# Fitting a Helical Minibinder to a Sel1 Repeat Protein

How does a small protein hold on to a surface where oily and charged side chains sit side by side? The site considered here, on a Sel1 repeat family protein from Acinetobacter wanghuae, is built mostly from helices. It displays leucines, an isoleucine and aromatic rings among lysines, glutamates and an arginine. A binder has to cover the nonpolar surface without stranding those charges away from water.

Target sequence: MFSKEQDFALKSIEGEADQSFHNAQNFEFLCAKAPQLSIYTPSHIIKLNQTNSDQRNAMWHYLNAALKGHAQAQYKLGLSYLEGDLGADRNYRYAEQWLMKAKQQGYQPAANALAKAYSQLAL

Starting binder, 94 residues: SLKALVAEAKANRDALLEVAMLAFDMKGNGVSITQETVDAFKQQLEEIAKSPVYEKLAEAVKGNPDALARVERAKKRFETMKDDIEDELEILLN

Backbone model:
Amino acid sequence: MFSKEQDFALKSIEGEADQSFHNAQNFEFLCAKAPQLSIYTPSHIIKLNQTNSDQRNAMWHYLNAALKGHAQAQYKLGLSYLEGDLGADRNYRYAEQWLMKAKQQGYQPAANALAKAYSQLAL
Amino acid sequence: SLKALVAEAKANRDALLEVAMLAFDMKGNGVSITQETVDAFKQQLEEIAKSPVYEKLAEAVKGNPDALARVERAKKRFETMKDDIEDELEILLN
């Protein structure tokens, strides 16, 4: 006895990664806007603290989405470790692992990022 | 029921995620993540992975190839998530 209800129920296991990815993008967008603020006011200092928190929130949600298998989130996480963005310490091995996962899902920007990184490491 | 098994599978996946997110939060708050902590978290991941919920789901939808494929895909994602979390724990160790 199989139904659309069974299919919908089973899909719910898979469907949460997109929301986590969108949450990460929102926090990353907030981080990108913070440098436009004046540095001479107490509210600017508060905004700088919010920017650091927004970076952590972006990475938190990218990691959450990437662990759920979201290819674009895996790519963003890999880039963050490759370049040291969003408050991440640079880690080329960890970046490679995440970029390879996104590439294996057919996400071409990850394959391009790996190829570029490998060419830069070659002497 | 199928609905109850789906809820159990989601709870198991969320339990794995909670380990990763807790470790990420500990590191971000300056709490040292030692090898002893990593070993304890890995043991917890193994206990969560012992759940028979994906085998029960597969049996419940046996005879529907599309539903079975979805269950097997979800099981593989669960196993991959566990492995990815173990890698994250090792990164956070330092």
């Amino acid at each position: 006895m199989f139904s659309k209800e069974q299919d919908f129920a089973l899909k719910s296991i898979e469907g949460e990664a997109d929301q986590s990815f969108h949450n990460a993008q929102n926090f990353e967008f907030l981080c990108a806007k913070a440098p436009q603020l004046s540095i001479y006011t107490p509210s600017h200092i508060i905004k700088l603290n919010q920017t650091n928190s927004d970076q952590r929130n972006a990475m938190w949600h990218y990691l959450n989405a990437a662990l759920k298998g979201h290819a674009q989130a895996q790519y963003k996480l890999g880039l963050s470790y490759l370049e040291g963005d969003l408050g991440a310490d640079r880690n080329y091995r960890y970046a490679e692992q995440w970029l390879m996962k996104a590439k294996q899902q057919g996400y071409q920007p990850a394959a391009n990022a790996l190829a570029k990184a490998y060419s830069q490491l070659a002497l | 029921s199928l609905k109850a098994l789906v809820a159990e599978a989601k709870a198991n996946r969320d339990a794995l995620l909670e380990v990763a997110m807790l470790a990420f939060d500990m590191k971000g708050n300056g709490v040292s993540i030692t090898q002893e902590t990593v070993d304890a978290f890995k043991q917890q991941l193994e206990e969560i992975a012992k759940s028979p919920v994906y085998e029960k789901l597969a049996e419940a939808v046996k005879g529907n190839p599309d539903a079975l494929a979805r269950v097997e895909r979800a099981k593989k994602r669960f196993e991959t998530m566990k492995d990815d979390i173990e890698d994250e724990l090792e990164i956070l160790l330092n």

Every structure and outcome here is computed rather than measured, so even the most believable effect on binding remains a prediction.

The binder meets the target mainly through helices 1 and 4. Each step makes one or more substitutions in the working design, the best version found up to that point, and is judged against it.

## The face of helix 4

Step 1. The binder's R77 has no lasting contact with the target. What follows from changing R to Q at position 77?

Prediction: Binding is essentially unchanged, and the working design stays as it is. The glutamine only grazes the target's E14, so this positive charge seems to contribute little.

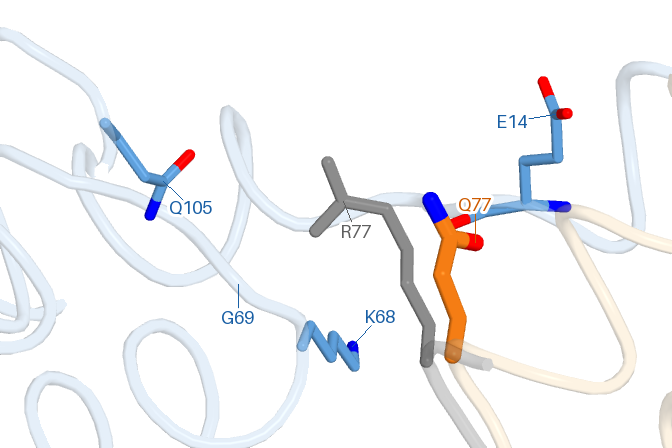
R to Q at binder position 77, near the target's E14, K68, G69 and Q105, with the old side chain gray, the new one orange and target residues blue. These views use one predicted model apiece and draw its polar contacts as dashes; the text goes by what most predictions agree on, which may be fewer bonds.

Step 2. The binder's R73 forms a salt bridge with the target's E14. How does R to K at position 73 compare?

Prediction: The two are level by the score, and arginine stays. Lysine keeps the charge but hardly reaches the target's E14. That salt bridge may be dispensable, or small shifts elsewhere may offset its loss.

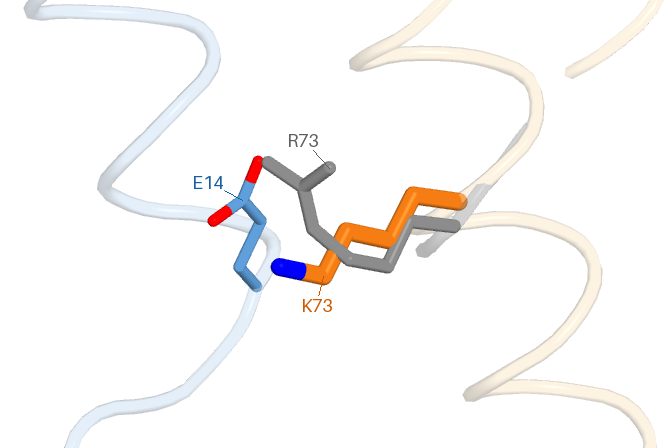
R to K at binder position 73, beside the target's E14.

Step 3. Near the binder's C-terminus, I91 rests against the target's Y94. What does I to F at position 91 do?

Prediction: The substitution is expected to enhance affinity, and it enters the working design. Phenylalanine keeps the contact with the target's Y94 and also reaches its Y81 and N91. A broad, flat ring probably covers this tyrosine-lined patch more fully than a compact branched chain can.

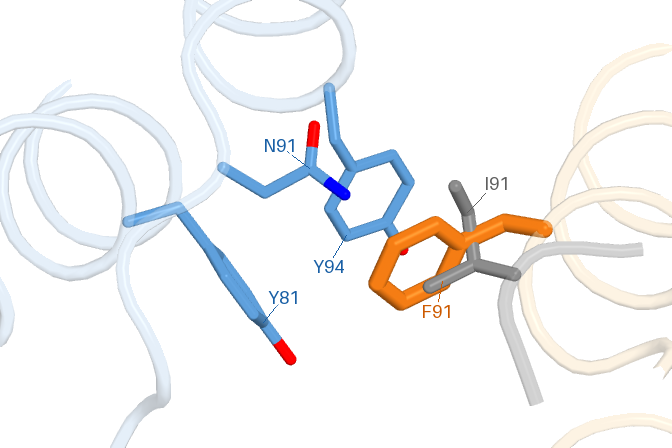
I to F at binder position 91, with the target's Y81, N91 and Y94.

## Helix 1 and the aromatic patches

Step 4. In helix 1, the binder's M21 lies against the target's W60, L63 and N64. What happens with I to replace it, that is, M to I at position 21?

Prediction: The variant falls far behind and is discarded. It cannot be placed reliably on the target, so there are no new contacts to read. Both residues are hydrophobic, which points to shape: isoleucine branches next to the backbone and may be unable to bend around the tryptophan as methionine does.

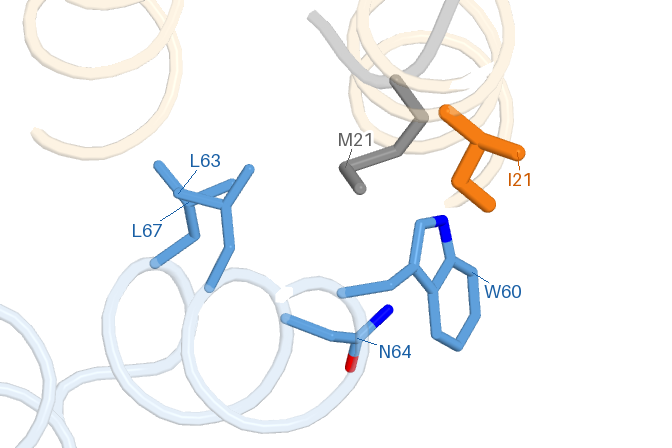
M to I at binder position 21, with the target's W60, L63, N64 and L67.

Step 5. The binder's R13 hydrogen-bonds to the backbone of the target's I13 and pairs with its E16. Binder R70 pairs with target D7 and E14 while touching L10 and K11, and binder F91 occupies the tyrosine patch. What is the effect of R to S at position 13, R to E at position 70 and F to W at position 91 together?

Prediction: This is expected to be a much weaker binder, with no dependable bound arrangement, and it is dropped. Serine may be too short for the old polar contacts, glutamate would face acidic neighbours, and tryptophan may be too bulky. The three effects cannot be separated.

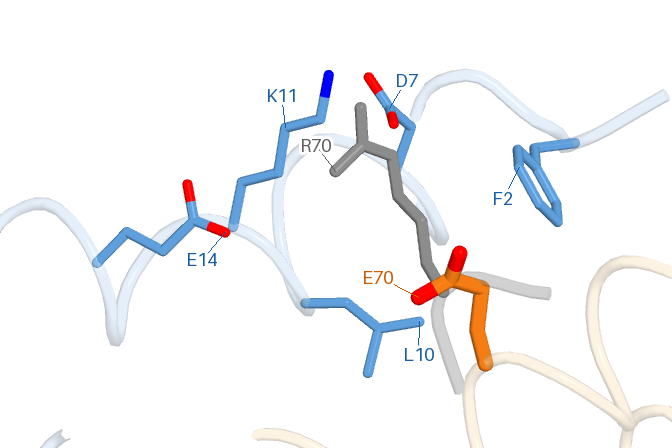
R to E at binder position 70, with the target's F2, D7, L10, K11 and E14.

Step 6. The binder's V6 touches the target's A9 and I13. Does V to Q at position 6 make a difference?

Prediction: Hardly any by the score, so valine remains. Glutamine trades the nonpolar contacts for a hydrogen bond to the backbone of the target's E5, while salt bridges to the target's E14 rearrange. The gains and losses appear to cancel.

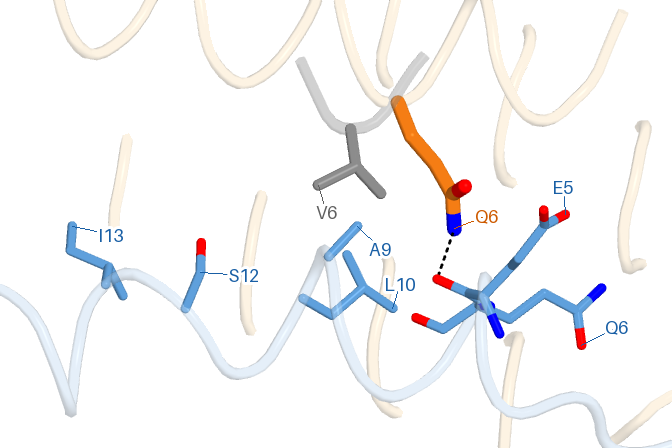
V to Q at binder position 6, with the target's E5, Q6, A9, L10, S12 and I13.

Step 7. Binder L17 lies against target L67 and K68, binder D25 hydrogen-bonds to target W60, and binder F91 meets the tyrosines. How does the design fare with L to E at position 17, D to E at position 25 and F to L at position 91?

Prediction: Binding is sharply reduced, the model finds no convincing complex, and none of the three is kept. A carboxylate pressed against the target's L67 could be costly, as could losing the ring at binder position 91, but neither is tested alone.

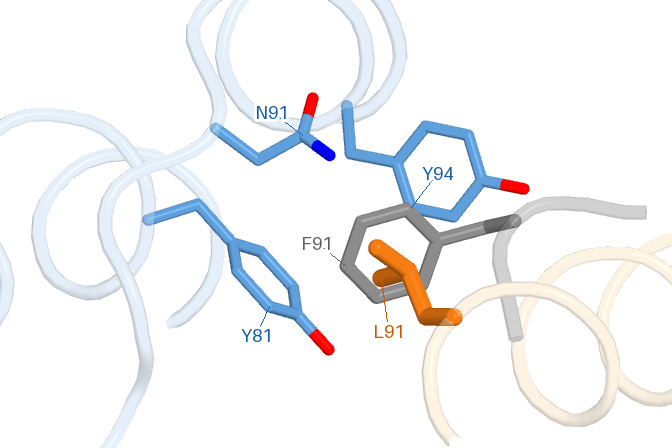
F to L at binder position 91, with the target's Y81, N91 and Y94.

Step 8. The binder's K27 just brushes the target's R56, and its F91 still contacts target Y81, N91 and Y94. What comes of K to M at position 27 with F to M at position 91?

Prediction: The pair is far inferior by the score and is set aside. Binder M27 finds no steady partner. Binder M91 stays on the target's Y94, adding a backbone hydrogen bond, but leaves Y81 and N91 for R93 and Q97. A flexible chain may anchor this end less well than a ring, though position 27 could share the blame.

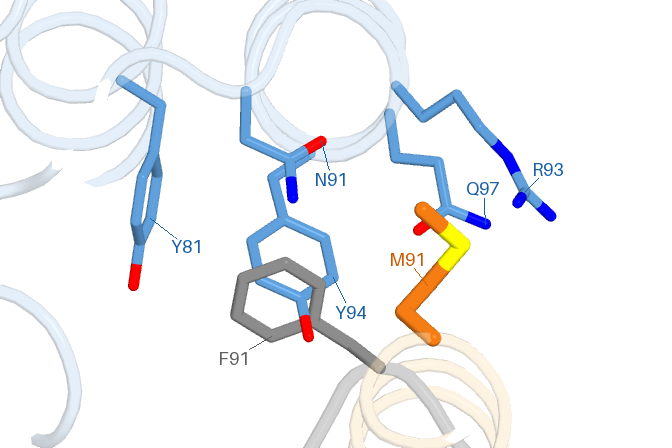
F to M at binder position 91, with the target's Y81, N91, R93, Y94 and Q97.

Step 9. The binder's D84 lies against the target's K101 and forms a salt bridge with it. Suppose D to Y at position 84 accompanies F to L at position 91, in the tyrosine patch. What then?

Prediction: The variant comes out well behind, without a trustworthy binding geometry, and the working design stands. It gives up both a charge pair and the phenylalanine ring, and either loss might account for the drop.

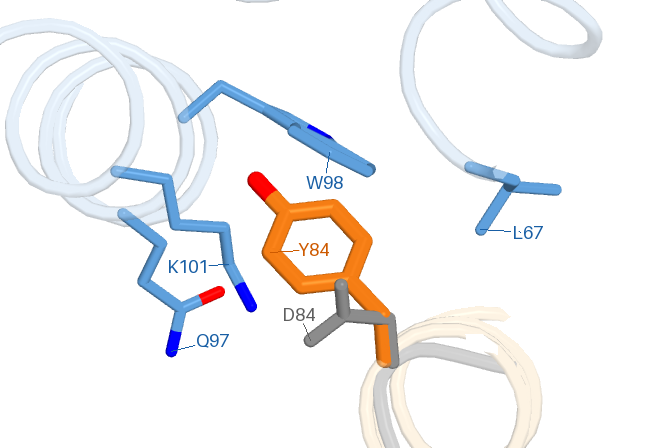
D to Y at binder position 84, laid onto the earlier design's pose, with the target's L67, Q97, W98 and K101.

## The target's N-terminal helix and the region around W60

Step 10. Binder L2 contacts target Q6, and binder R77 makes only glancing contact with target E14. Where do L to R at position 2 and R to S at position 77 lead?

Prediction: Affinity is expected to fall steeply, and both are rejected. No reliable complex emerges. Since glutamine was tolerated at position 77, suspicion leans toward the charge replacing the leucine, but serine could also matter, as it supports a helix less well.

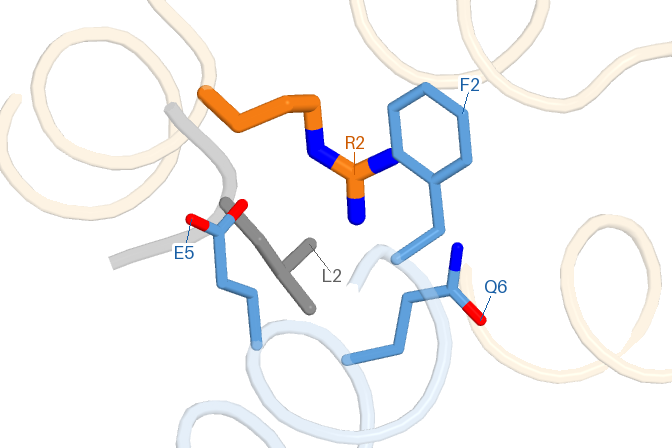
L to R at binder position 2, with the target's F2, E5 and Q6.

Step 11. Binder V6 touches target A9 and I13, binder D25 hydrogen-bonds to target W60, and binder R70 pairs with target D7 and E14. What about V to M at position 6, D to L at position 25 and R to E at position 70?

Prediction: A much weaker binder is expected, its placement is uncertain, and nothing carries forward. As in step 5, glutamate at position 70 may be repelled by the target's acids, although it again arrives with other substitutions.

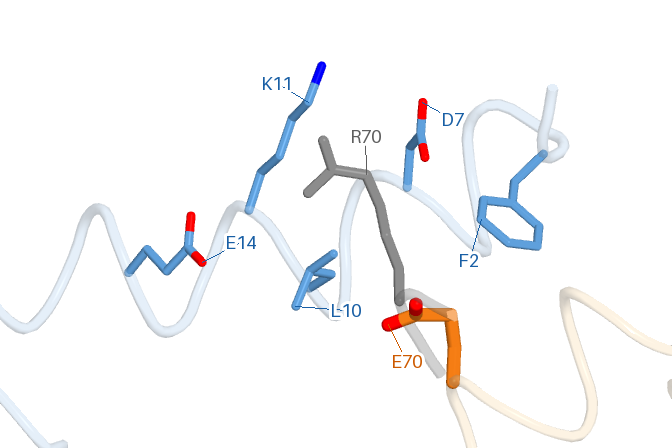
R to E at binder position 70, shown against the target's F2, D7, L10, K11 and E14.

Step 12. Binder M21 contacts target W60, L63 and N64, while binder R77 skims target E14. How do M to R at position 21 and R to Q at position 77 perform?

Prediction: The variant comes out ahead, and both substitutions join the working design. Binder R21 lies against the target's W60, which binder A20 now touches too, while binder Q77 remains marginal. Glutamine alone was neutral in step 1, which hints at position 21, although arginine is never tried alone. Like methionine and unlike isoleucine, it has a long flexible stem, and its charged tip can interact favorably with an aromatic ring.

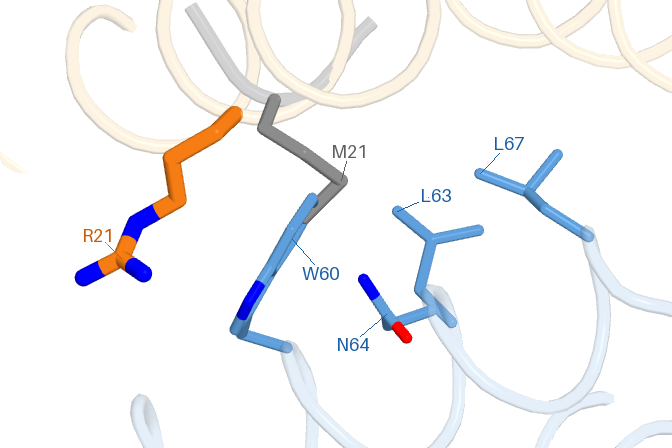
M to R at binder position 21, with the target's W60, L63, N64 and L67.

Step 13. The binder's G28 comes just within reach of the target's R56. What does G to A at position 28 bring?

Prediction: Binding is about the same, and glycine is retained. The added methyl touches the target's R56, but the backbone hydrogen bond from binder F24 to that arginine disappears, perhaps cancelling the gain.

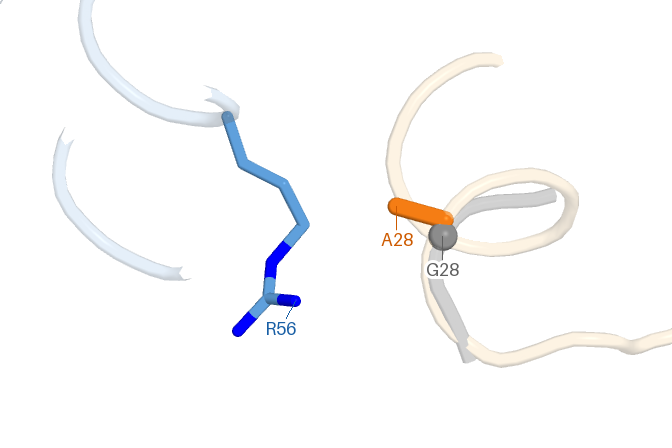
G to A at binder position 28, beside the target's R56.

Step 14. Binder R21 rests on target W60, binder V71 grazes target L10, and binder D84 touches target W98 and pairs with K101. What results from R to L at position 21, V to L at position 71 and D to V at position 84?

Prediction: The combination is greatly inferior by the score, yields no credible bound structure and is abandoned. Leucine may fit poorly beside the tryptophan, and valine cannot pair with the lysine. The individual costs are unknown.

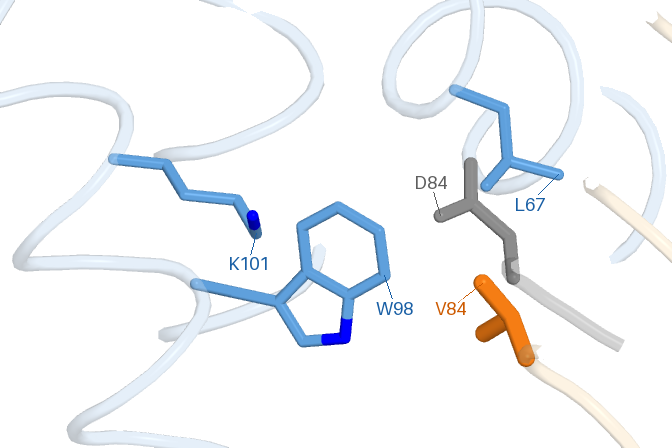
D to V at binder position 84, with the target's L67, W98 and K101.

Step 15. Binder A9 scarcely reaches target I13. Binder R70 lies along target L10, K11 and E14, forming a salt bridge with the last, and binder E88 touches target L63. What is the outcome of A to I at position 9, R to L at position 70 and E to M at position 88?

Prediction: Binding is improved, and all three are adopted. Binder I9 settles against target I13. Binder L70 loses the salt bridge but keeps the same neighbours and adds target I13, while binder M88 stays against target L63. Binder L57 also gains contact with target L10. Nonpolar side chains now face nonpolar surface, a likely benefit that belongs to the group as a whole.

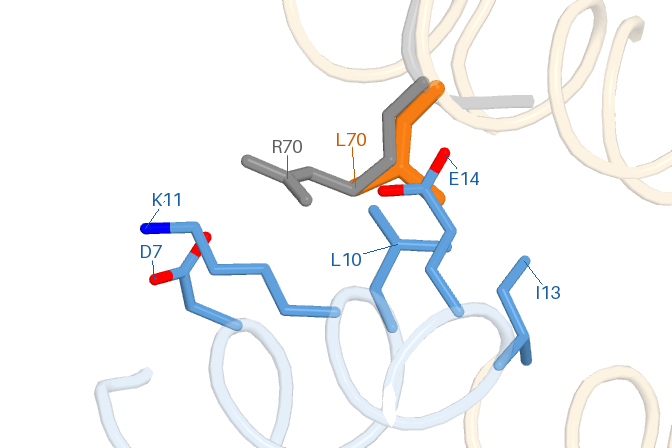
R to L at binder position 70, with the target's D7, L10, K11, I13 and E14.

## The rim of the interface

Step 16. Binder G28 lightly touches target R56, and binder L92 has no persistent target contact. What do G to A at position 28 and L to Y at position 92 do together?

Prediction: Affinity is expected to stay much the same, so neither is taken up. Alanine again meets the target's R56 as the backbone hydrogen bond from binder F24 is lost. The tyrosine only skims target L63 and Y81, probably burying too little to matter.

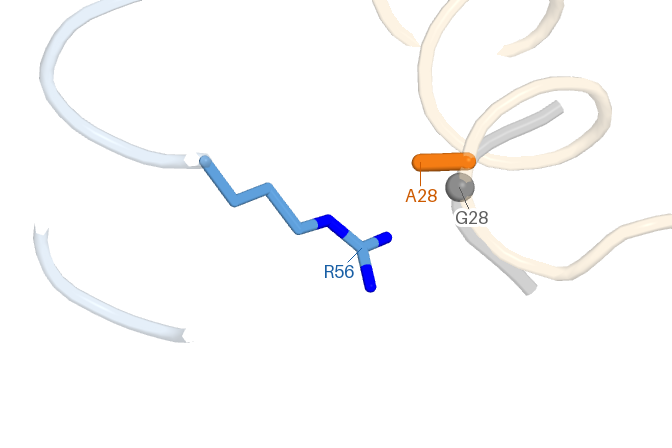
G to A at binder position 28, next to the target's R56.

Step 17. Binder I9 contacts target I13, whereas binder E79 makes no regular contact. How do I to A at position 9 and E to F at position 79 compare with the working design?

Prediction: They finish roughly level and are not kept. Neither new residue engages the target steadily, and binder L57 loses target L10. Isoleucine at position 9 thus looks dispensable, suggesting that the gain in step 15 owes more to position 70, position 88 or both.

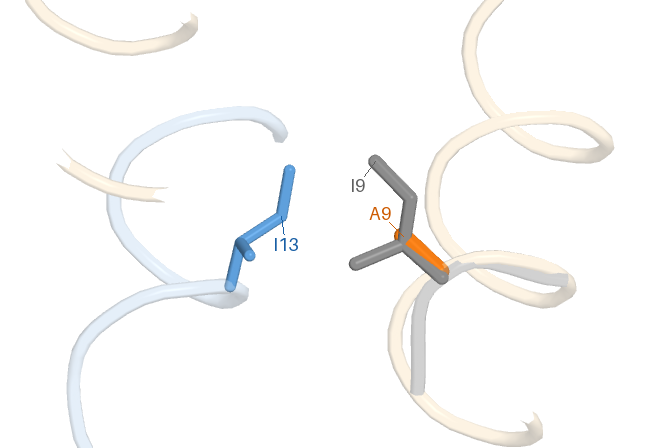
I to A at binder position 9, beside the target's I13.

Step 18. Neither E79 nor L92 of the binder holds a steady contact with the target. What happens with E to F at position 79 and L to Y at position 92?

Prediction: Binding is effectively unchanged, and the working design stands. The phenylalanine stays clear of the target, and the tyrosine again just grazes target L63 and Y81. Rings seem to add little when they have so little surface to cover.

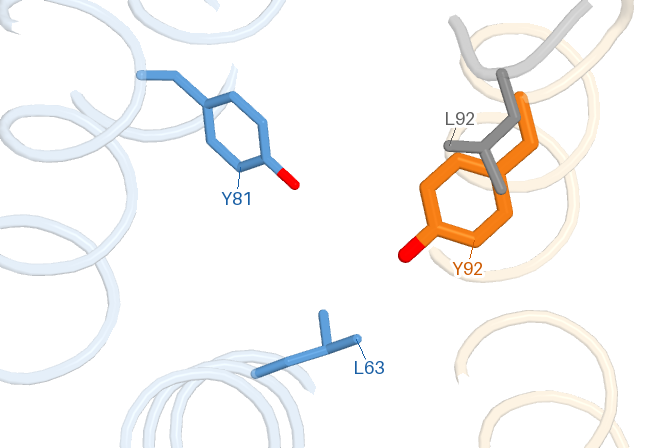
L to Y at binder position 92, with the target's L63 and Y81.

## The whole interface

The best design overall is the one from step 15. It carries I9, R21, L70, Q77, M88 and F91, has a confidently modelled interface, and is far superior to the starting binder by the score.

Final sequence: SLKALVAEIKANRDALLEVARLAFDMKGNGVSITQETVDAFKQQLEEIAKSPVYEKLAEAVKGNPDALALVERAKKQFETMKDDIEDMLEFLLN

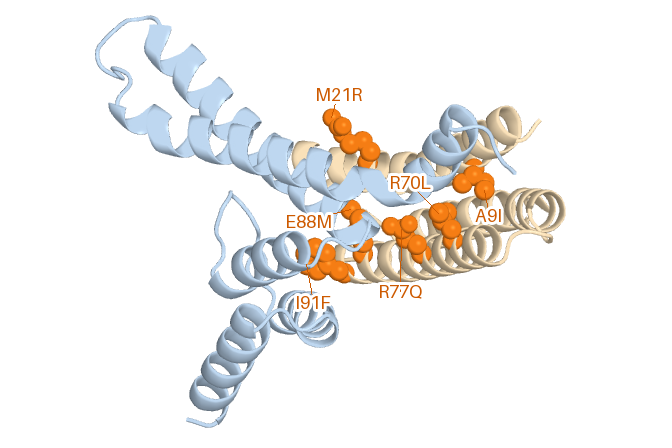
The final complex, with the target pale blue, the binder pale orange and the side chains that differ from the start as orange spheres.

What, then, does this target want? The predictions favor phenylalanine at binder position 91, against the target's Y81 and Y94, the one gain traced to a single substitution. Beside the target's W60, they favor a long, flexible side chain at binder position 21, with arginine in the best design. They also favor leucine at position 70 and methionine at position 88, taken together, facing the target's L10 and I13 and its L63, respectively.

Around these, the modelled interface retains the binder's nonpolar L2, L17, F24, M81 and I85, along with salt bridges from binder R13 to target E16 and from binder D84 to target K101. Their individual worth is untested. The substitutions tried singly at binder positions 6, 28, 73 and 77 make little predicted difference, as do rings at 79 and 92.

The clearest thing to avoid is isoleucine at position 21. On the weaker evidence of combined substitutions, the predictions also disfavor glutamate at position 70, charges in place of L2 or L17, and replacing D84 or F91.